User: The target is a DUF2795 domain-containing protein from Euryarchaeota: MEEQLSTPSYQVYTKGIDYPKSKQELISYVKEKNAPDAVVRVMEAMEEKQFTSATDLARAFGEAKDRLEGRR
The starting nanobody, numbered sequentially: EVQLQASGGGLVQPGGSLRLSCAASGITVSSYINSWYRQAPGKQREVVATINKRGSTFYQDSVEGRFTISRDMAKNTVYLQMNSLKPEDTAVYFCNAIRLGYNGADYWGQGTQVTVSS

Modelled complex:
Amino acid sequence: MEEQLSTPSYQVYTKGIDYPKSKQELISYVKEKNAPDAVVRVMEAMEEKQFTSATDLARAFGEAKDRLEGRR
Amino acid sequence: EVQLQASGGGLVQPGGSLRLSCAASGITVSSYINSWYRQAPGKQREVVATINKRGSTFYQDSVEGRFTISRDMAKNTVYLQMNSLKPEDTAVYFCNAIRLGYNGADYWGQGTQVTVSS
Repeated sequence: MEEQLSTPSYQVYTKGIDYPKSKQELISYVKEKNAPDAVVRVMEAMEEKQFTSATDLARAFGEAKDRLEGRR
Repeated sequence: EVQLQASGGGLVQPGGSLRLSCAASGITVSSYINSWYRQAPGKQREVVATINKRGSTFYQDSVEGRFTISRDMAKNTVYLQMNSLKPEDTAVYFCNAIRLGYNGADYWGQGTQVTVSS
């Protein structure tokens, strides 16, 4: 069985961002920074809301990644 | 060579139904995370439905209760059943298969047009 490796870190692509940001603003920002496709796909799966902080984004990113990977 | 072939789009009246199909070759759909995306003219592409490798499904709020994503393992095909269609569902729909992680993959089908108008 192939061992599951972590998605590349998203944090390097969000440095310097000013909150609050919408999901689409976050996605546009990381795309401009050349984030890997896997980072973009996880962000697309996050809930639609205004993100208020780096902590808020970290929680939402982790939740979306867990759903996509099939972690309950 | 991996190919995803999306089909089933068309013109339908509000309240109608369509079923989109994404037939895959070169991969087994259940080994991937499968999603349907849509893009309306002048808008950003958005995910509307996802089915993960364990079969759990997730939907954009605006389509939940109206759309159902599923897989047919015998046909290696992912479906999107769209009911109670509204004009705001008008878009080009794309199927996507992704594997996350260091050895990840990201495959896309060509779009199929869905138009909901009276």

Reply: All structures and binding effects here come from prediction, not measurement.

User: Assess whether I33K/L100I/Y102F damages binding.

Reply: It does; predicted binding suffers badly, and no reliable pose emerges. Originally, binder I33 meets target L68, CDR3's L100 nestles among target A38, V42, L68 and E69, and Y102 grazes target L5 and S6. Added charge or altered branching may spoil this largely nonpolar fit.

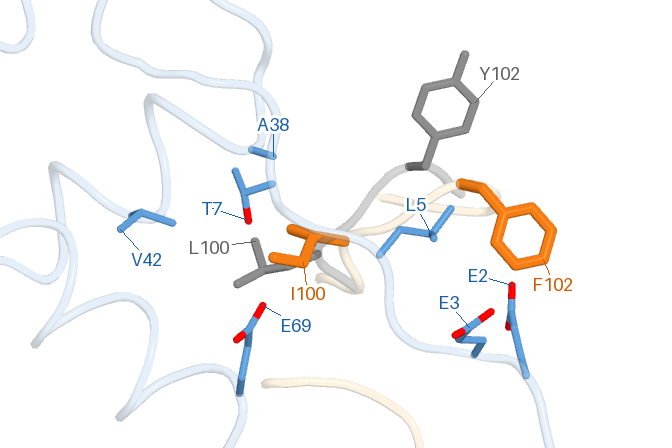
L100I/Y102F overlaid on the earlier pose near target L5, A38 and V42, with old side chains gray, new ones orange and target residues blue. Dashes in these pictures mark polar contacts in a single prediction; the discussion ignores those that don't recur across predictions.

User: Should L100S/Y102F/D106N be considered a gain-of-binding mutant?

Reply: No, predicted binding drops sharply, leaving no dependable pose. Serine lacks leucine's nonpolar bulk, and asparagine cannot keep binder D106's salt bridge to target R41; either could matter.

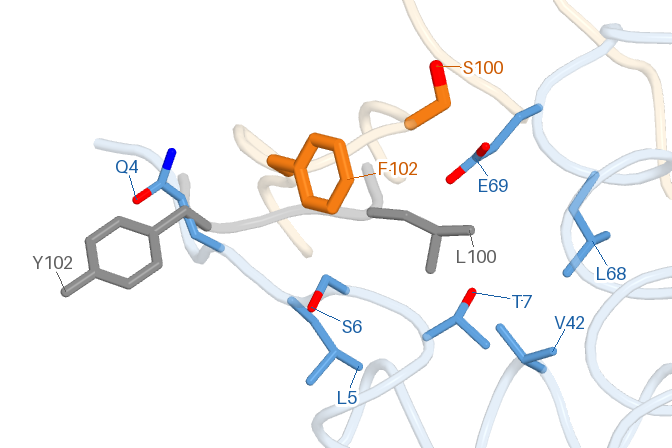
L100S/Y102F near target L5, V42 and L68.

User: Does N52S/F58I/N96M hurt binding?

Reply: Yes, severely in the prediction, with placement uncertain. In the starting CDR2, N52 hydrogen-bonds to target R67's backbone and F58 leans on that residue, while CDR3's N96 skims target R41. Shorter CDR2 side chains may fall out of reach.

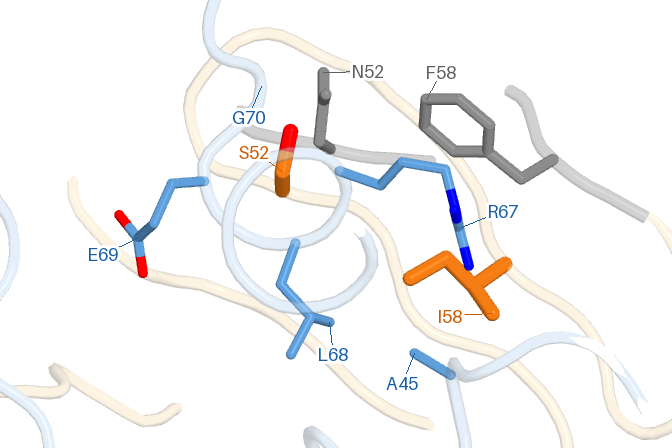
N52S/F58I beside target R67 and L68.

User: Describe the binding consequence of I98P/G101D/D106E.

Reply: Decline. The predicted loss is steep and the pose unresolved. Binder I98 and D106 originally engage target R41, and G101 brushes target L5 through T7. Introducing proline while removing glycine could distort CDR3.

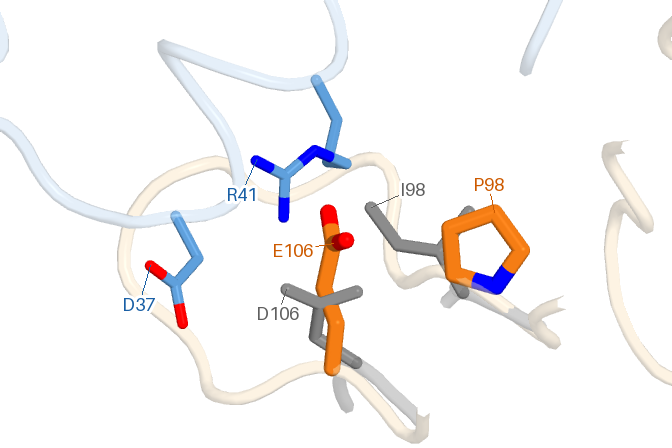
I98P/D106E overlaid on the earlier pose by target D37 and R41.

User: Does N96R/G101M leave binding intact?

Reply: No, it impairs predicted binding. Binder R96 forms a salt bridge with target E44 but approaches the like-charged R41, while M101 only grazes the target. The nanobody repositions, separating its L100 from target E69 and its W108 from target R41, which may outweigh the new bridge.

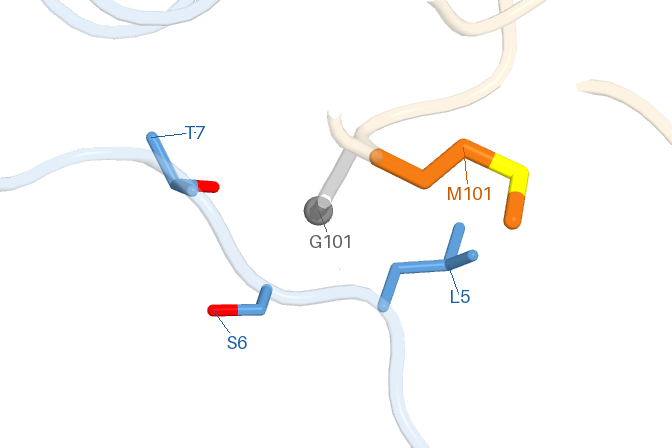
G101M near target L5, S6 and T7.

User: Assess whether I33R/F58L damages binding.

Reply: It does; predicted binding suffers heavily, without a credible pose. Binder I33 and F58 originally cover target L68 and R67. As with I33K, a positive charge arrives beside a leucine, plausibly a poor match, though neither substitution appears alone.

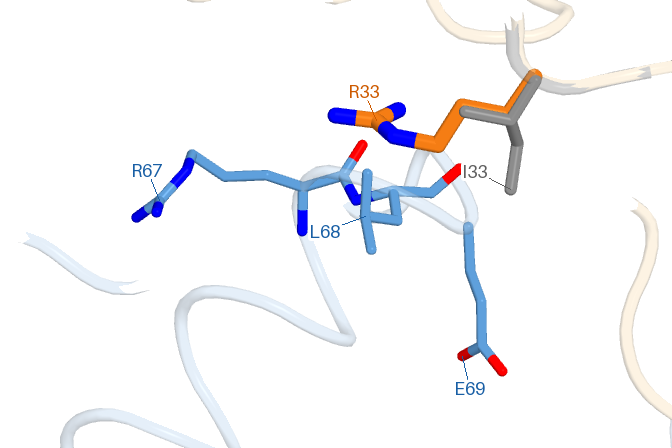
I33R overlaid on the earlier pose by target R67, L68 and E69.

User: Should R54K/R99I be considered a gain-of-binding mutant?

Reply: Yes, it gains predicted binding and becomes the incumbent. In CDR2, K54 keeps arginine's contact with target G70, adds a hydrogen bond to its backbone, and no longer crowds the positive target R72. That may explain the gain, but R99I could contribute despite making no steady contact.

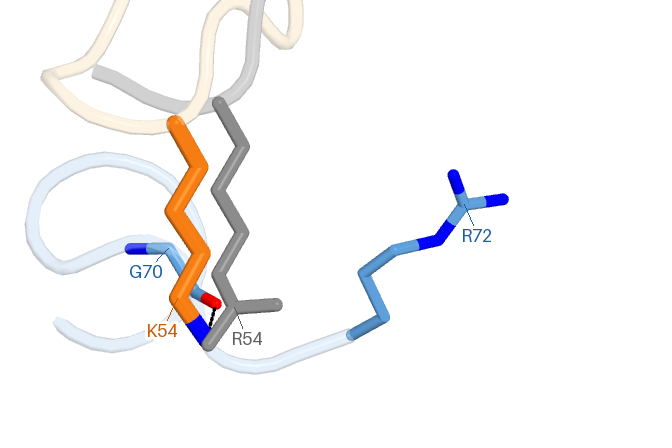
R54K beside target G70 and R72.

User: Does L100Y/Y102E/D106N hurt the incumbent's binding?

Reply: Yes, predicted binding falls drastically, and no trustworthy pose remains. Tyrosine may be too bulky for binder L100's niche. The mutant also replaces the ring resting on target Q4 and the charge pairing with target R41.

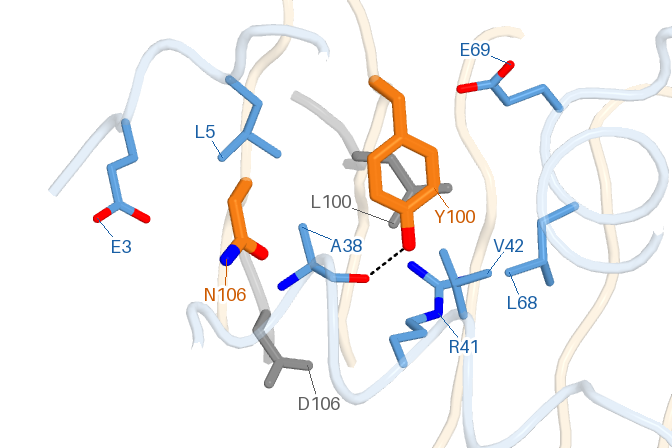
L100Y/D106N near target A38, R41, V42 and L68.

User: Describe the binding consequence of S56R/G101S.

Reply: Decline, as predicted. CDR2 position 56 stays clear of the target, S101 makes glancing contact much as glycine does, and binder Y102 gains target P8 and P36. These contacts don't explain the loss.

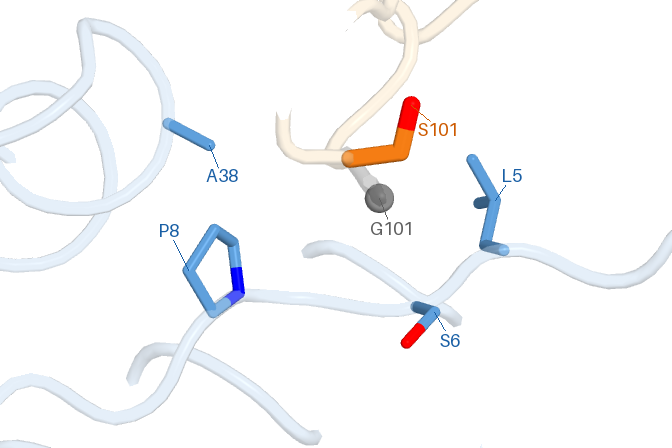
G101S near target S6, P8 and A38.

User: Does Y102I/D106S leave binding intact?

Reply: Yes, and predicted binding improves, making this the incumbent. Binder I102 loosens contact with target Q4. S106 gives up the salt bridge to target R41 but hydrogen-bonds to target D37, replacing an acid beside an acid. Binder S35 and T50 now hydrogen-bond to R41. Relieved repulsion may help, although binder R45 loses its bridge to target E44.

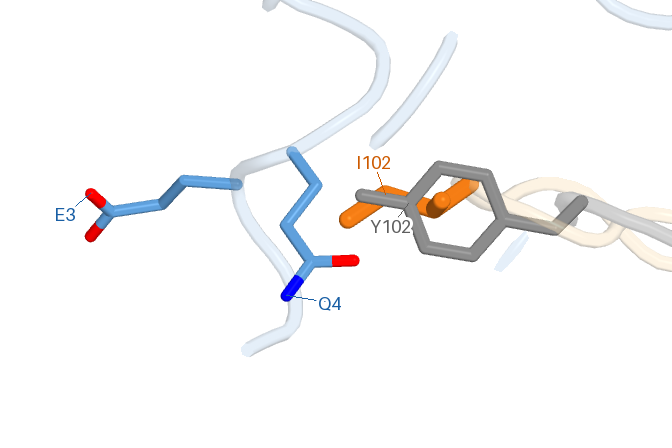
Y102I beside target E3 and Q4.

User: Assess whether S56R/I98L/G101S damages binding.

Reply: It doesn't; predicted binding improves, giving a new incumbent. Binder L98 retains target D37, A38 and R41, while R56 grazes target R67 and S101 skims the target's N-terminus. Binder N52 and F58 gain contact with target L68, suggesting better seating. S56R/G101S loses ground earlier, so I98L, the changed background or both may make the difference.

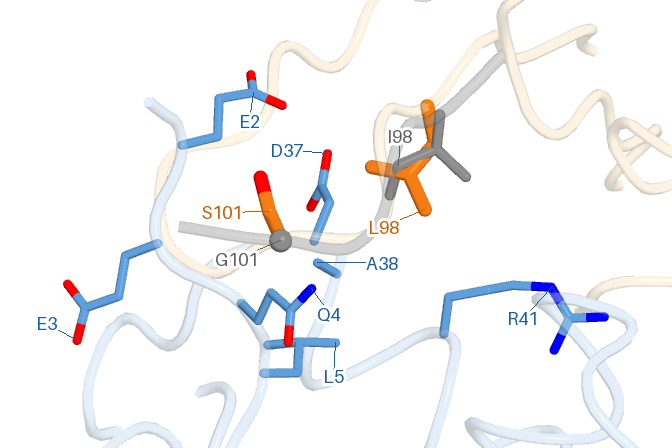
I98L/G101S near target E3, L5, D37, A38 and R41.

User: Should K54Q/N103R be considered a gain-of-binding mutant?

Reply: No, the predicted effect is neutral, so the incumbent stays. Binder Q54 loses the hydrogen bond to target G70, and R103 drifts from target E3. Binder N52 releases target R67's backbone, but R56 bonds to target R72's, perhaps compensating.

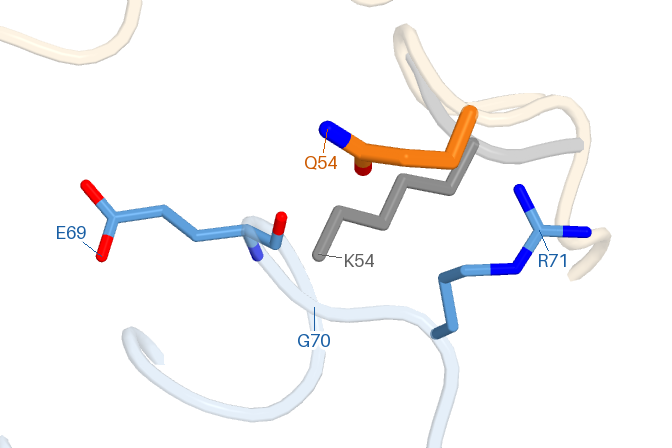
K54Q beside target E69 and G70.

User: Does L98I/L100A hurt binding?

Reply: Yes, the predicted damage is large. Binder A100 keeps only target E69, abandoning L5, A38, V42 and L68, while I98 loses target D37. The emptied hydrophobic niche is the likelier cause, since better-scoring designs also carry I98.

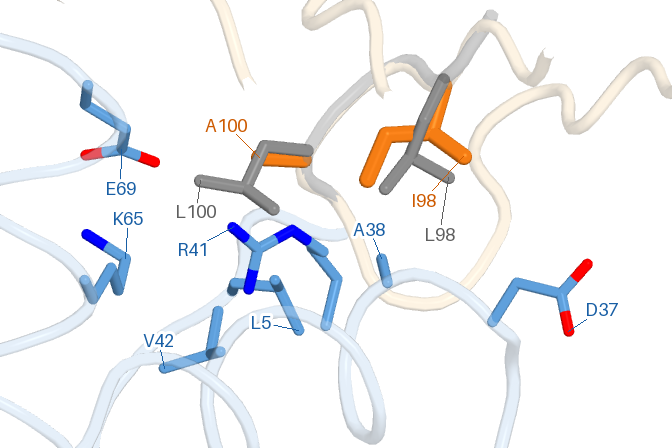
L98I/L100A near target D37, A38, V42 and E69.

User: Describe the binding consequence of F58V/S101N.

Reply: Decline, and the predicted drop is large. Binder V58 no longer reaches target R67 and L68, and N101 retains only a light touch on target A38. The ring's broad surface probably matters, though the mutations aren't separated.

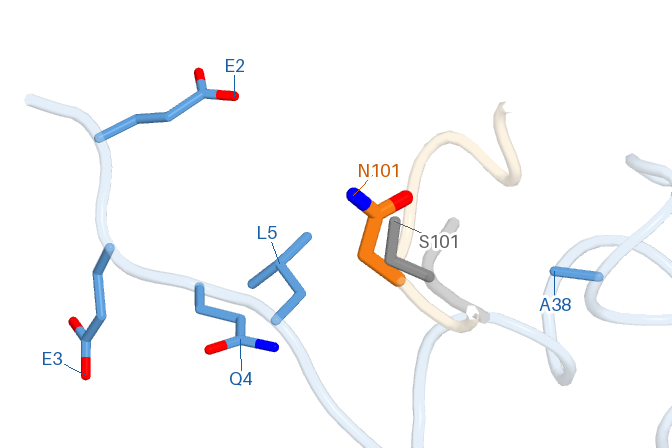
S101N near target E3, L5 and A38.

User: Does R56K/I102L/S106D leave binding intact?

Reply: No, it impairs predicted binding. In the incumbent, I102 makes a backbone hydrogen bond with target E3 and lies against E3, L5, S9 and P36; leucine rests on just P8 and P36. Binder D106 recovers the bridge to target R41 but again faces the acidic D37, and K56 loses its faint contact.

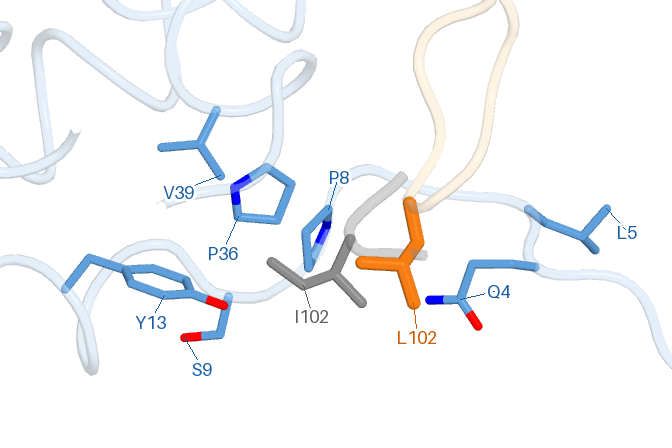
I102L near target L5, P8 and P36.

User: Assess whether I102P/S106G damages binding.

Reply: It does; predicted binding suffers greatly. Binder P102 loses the backbone bond to target E3 and merely brushes P36, while G106 lacks the hydroxyl that suits target D37. Both CDR3 footholds seem to give way.

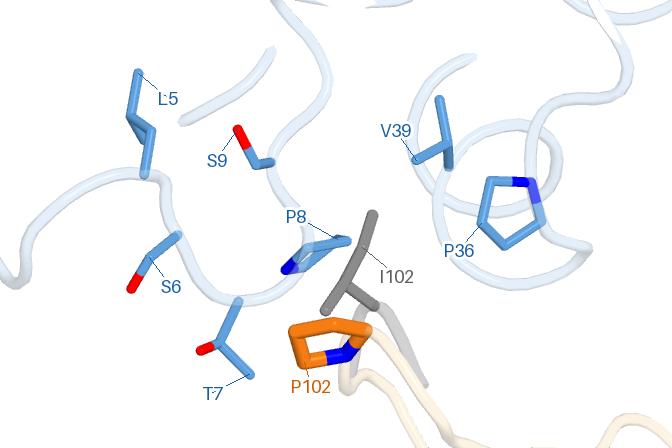
I102P near target L5, S9 and P36.

User: Should N103D/G104D be considered a gain-of-binding mutant?

Reply: No, it loses predicted binding. Binder D103 leaves target E3, and the previously uninvolved position 104 grazes target P36. Binder L100 and I102 lose target L5 and P36, respectively. Acids near target E3 and D37 may push the loop away.

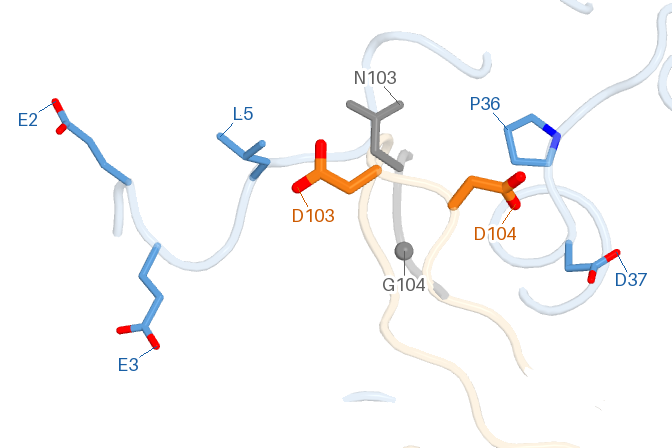
N103D/G104D near target E3, P36 and D37.

User: Does I99L/I102V/S106R hurt binding?

Reply: Yes, predicted binding falls a long way. Binder V102 loses target S9, P36 and the backbone bond to E3. R106 trades its hydrogen bond to target D37 for a salt bridge to E44, apparently insufficient compensation. Binder position 99 remains marginal.

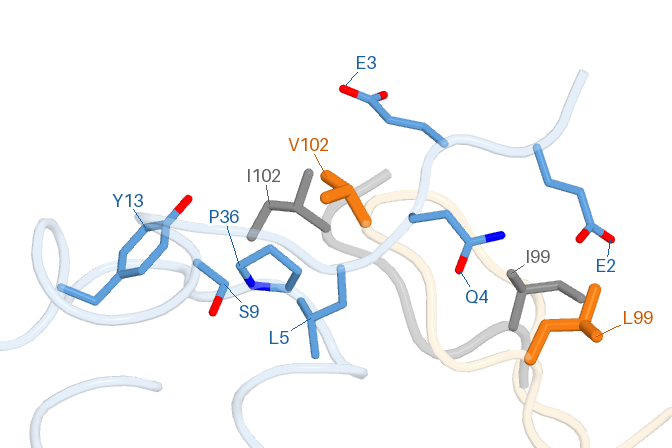
I99L/I102V near target E2, E3, L5 and P36.

User: Which design is best overall?

Reply: The incumbent carrying R54K/S56R/I98L/R99I/G101S/Y102I/D106S, predicted to bind far better than the start, with a confidently modelled interface.

Its sequence: EVQLQASGGGLVQPGGSLRLSCAASGITVSSYINSWYRQAPGKQREVVATINKKGRTFYQDSVEGRFTISRDMAKNTVYLQMNSLKPEDTAVYFCNALILSINGASYWGQGTQVTVSS

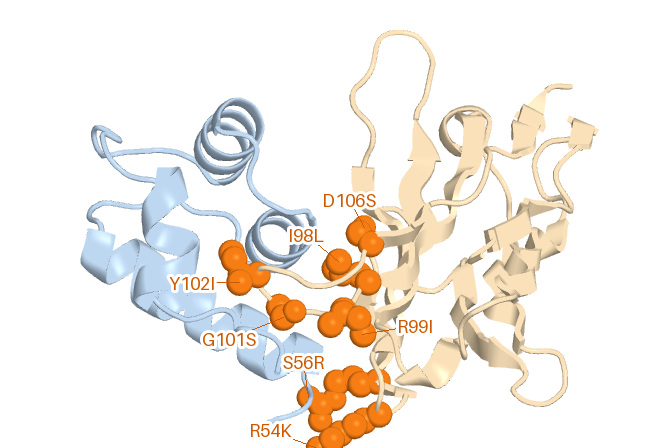
The final complex, with the target pale blue, the binder pale orange and changed side chains as orange spheres.

User: What does this target want from a binder?

Reply: The predictions favor nonpolar CDR3 side chains: L100 among target L5, A38, V42 and L68; L98 against target D37, A38 and R41; and I102 between the target's N-terminus and P36, its backbone bonded to E3. They favor neutral hydrogen bonders facing charges: binder S106 and W108 at target D37, T50 at target R41, and Y37 at target E44.

Around target R67 through G70, they favor binder I33 and aromatic F58 for surface contact, with N52 bonding to the backbone. Binder K54 does likewise but appears replaceable.

Because the mutations come in groups, the warnings are inferences: avoid replacing binder L100, shrinking F58, charging position 33, putting proline in CDR3 or adding acids near target E3 and D37. A new salt bridge alone doesn't ensure better predicted binding.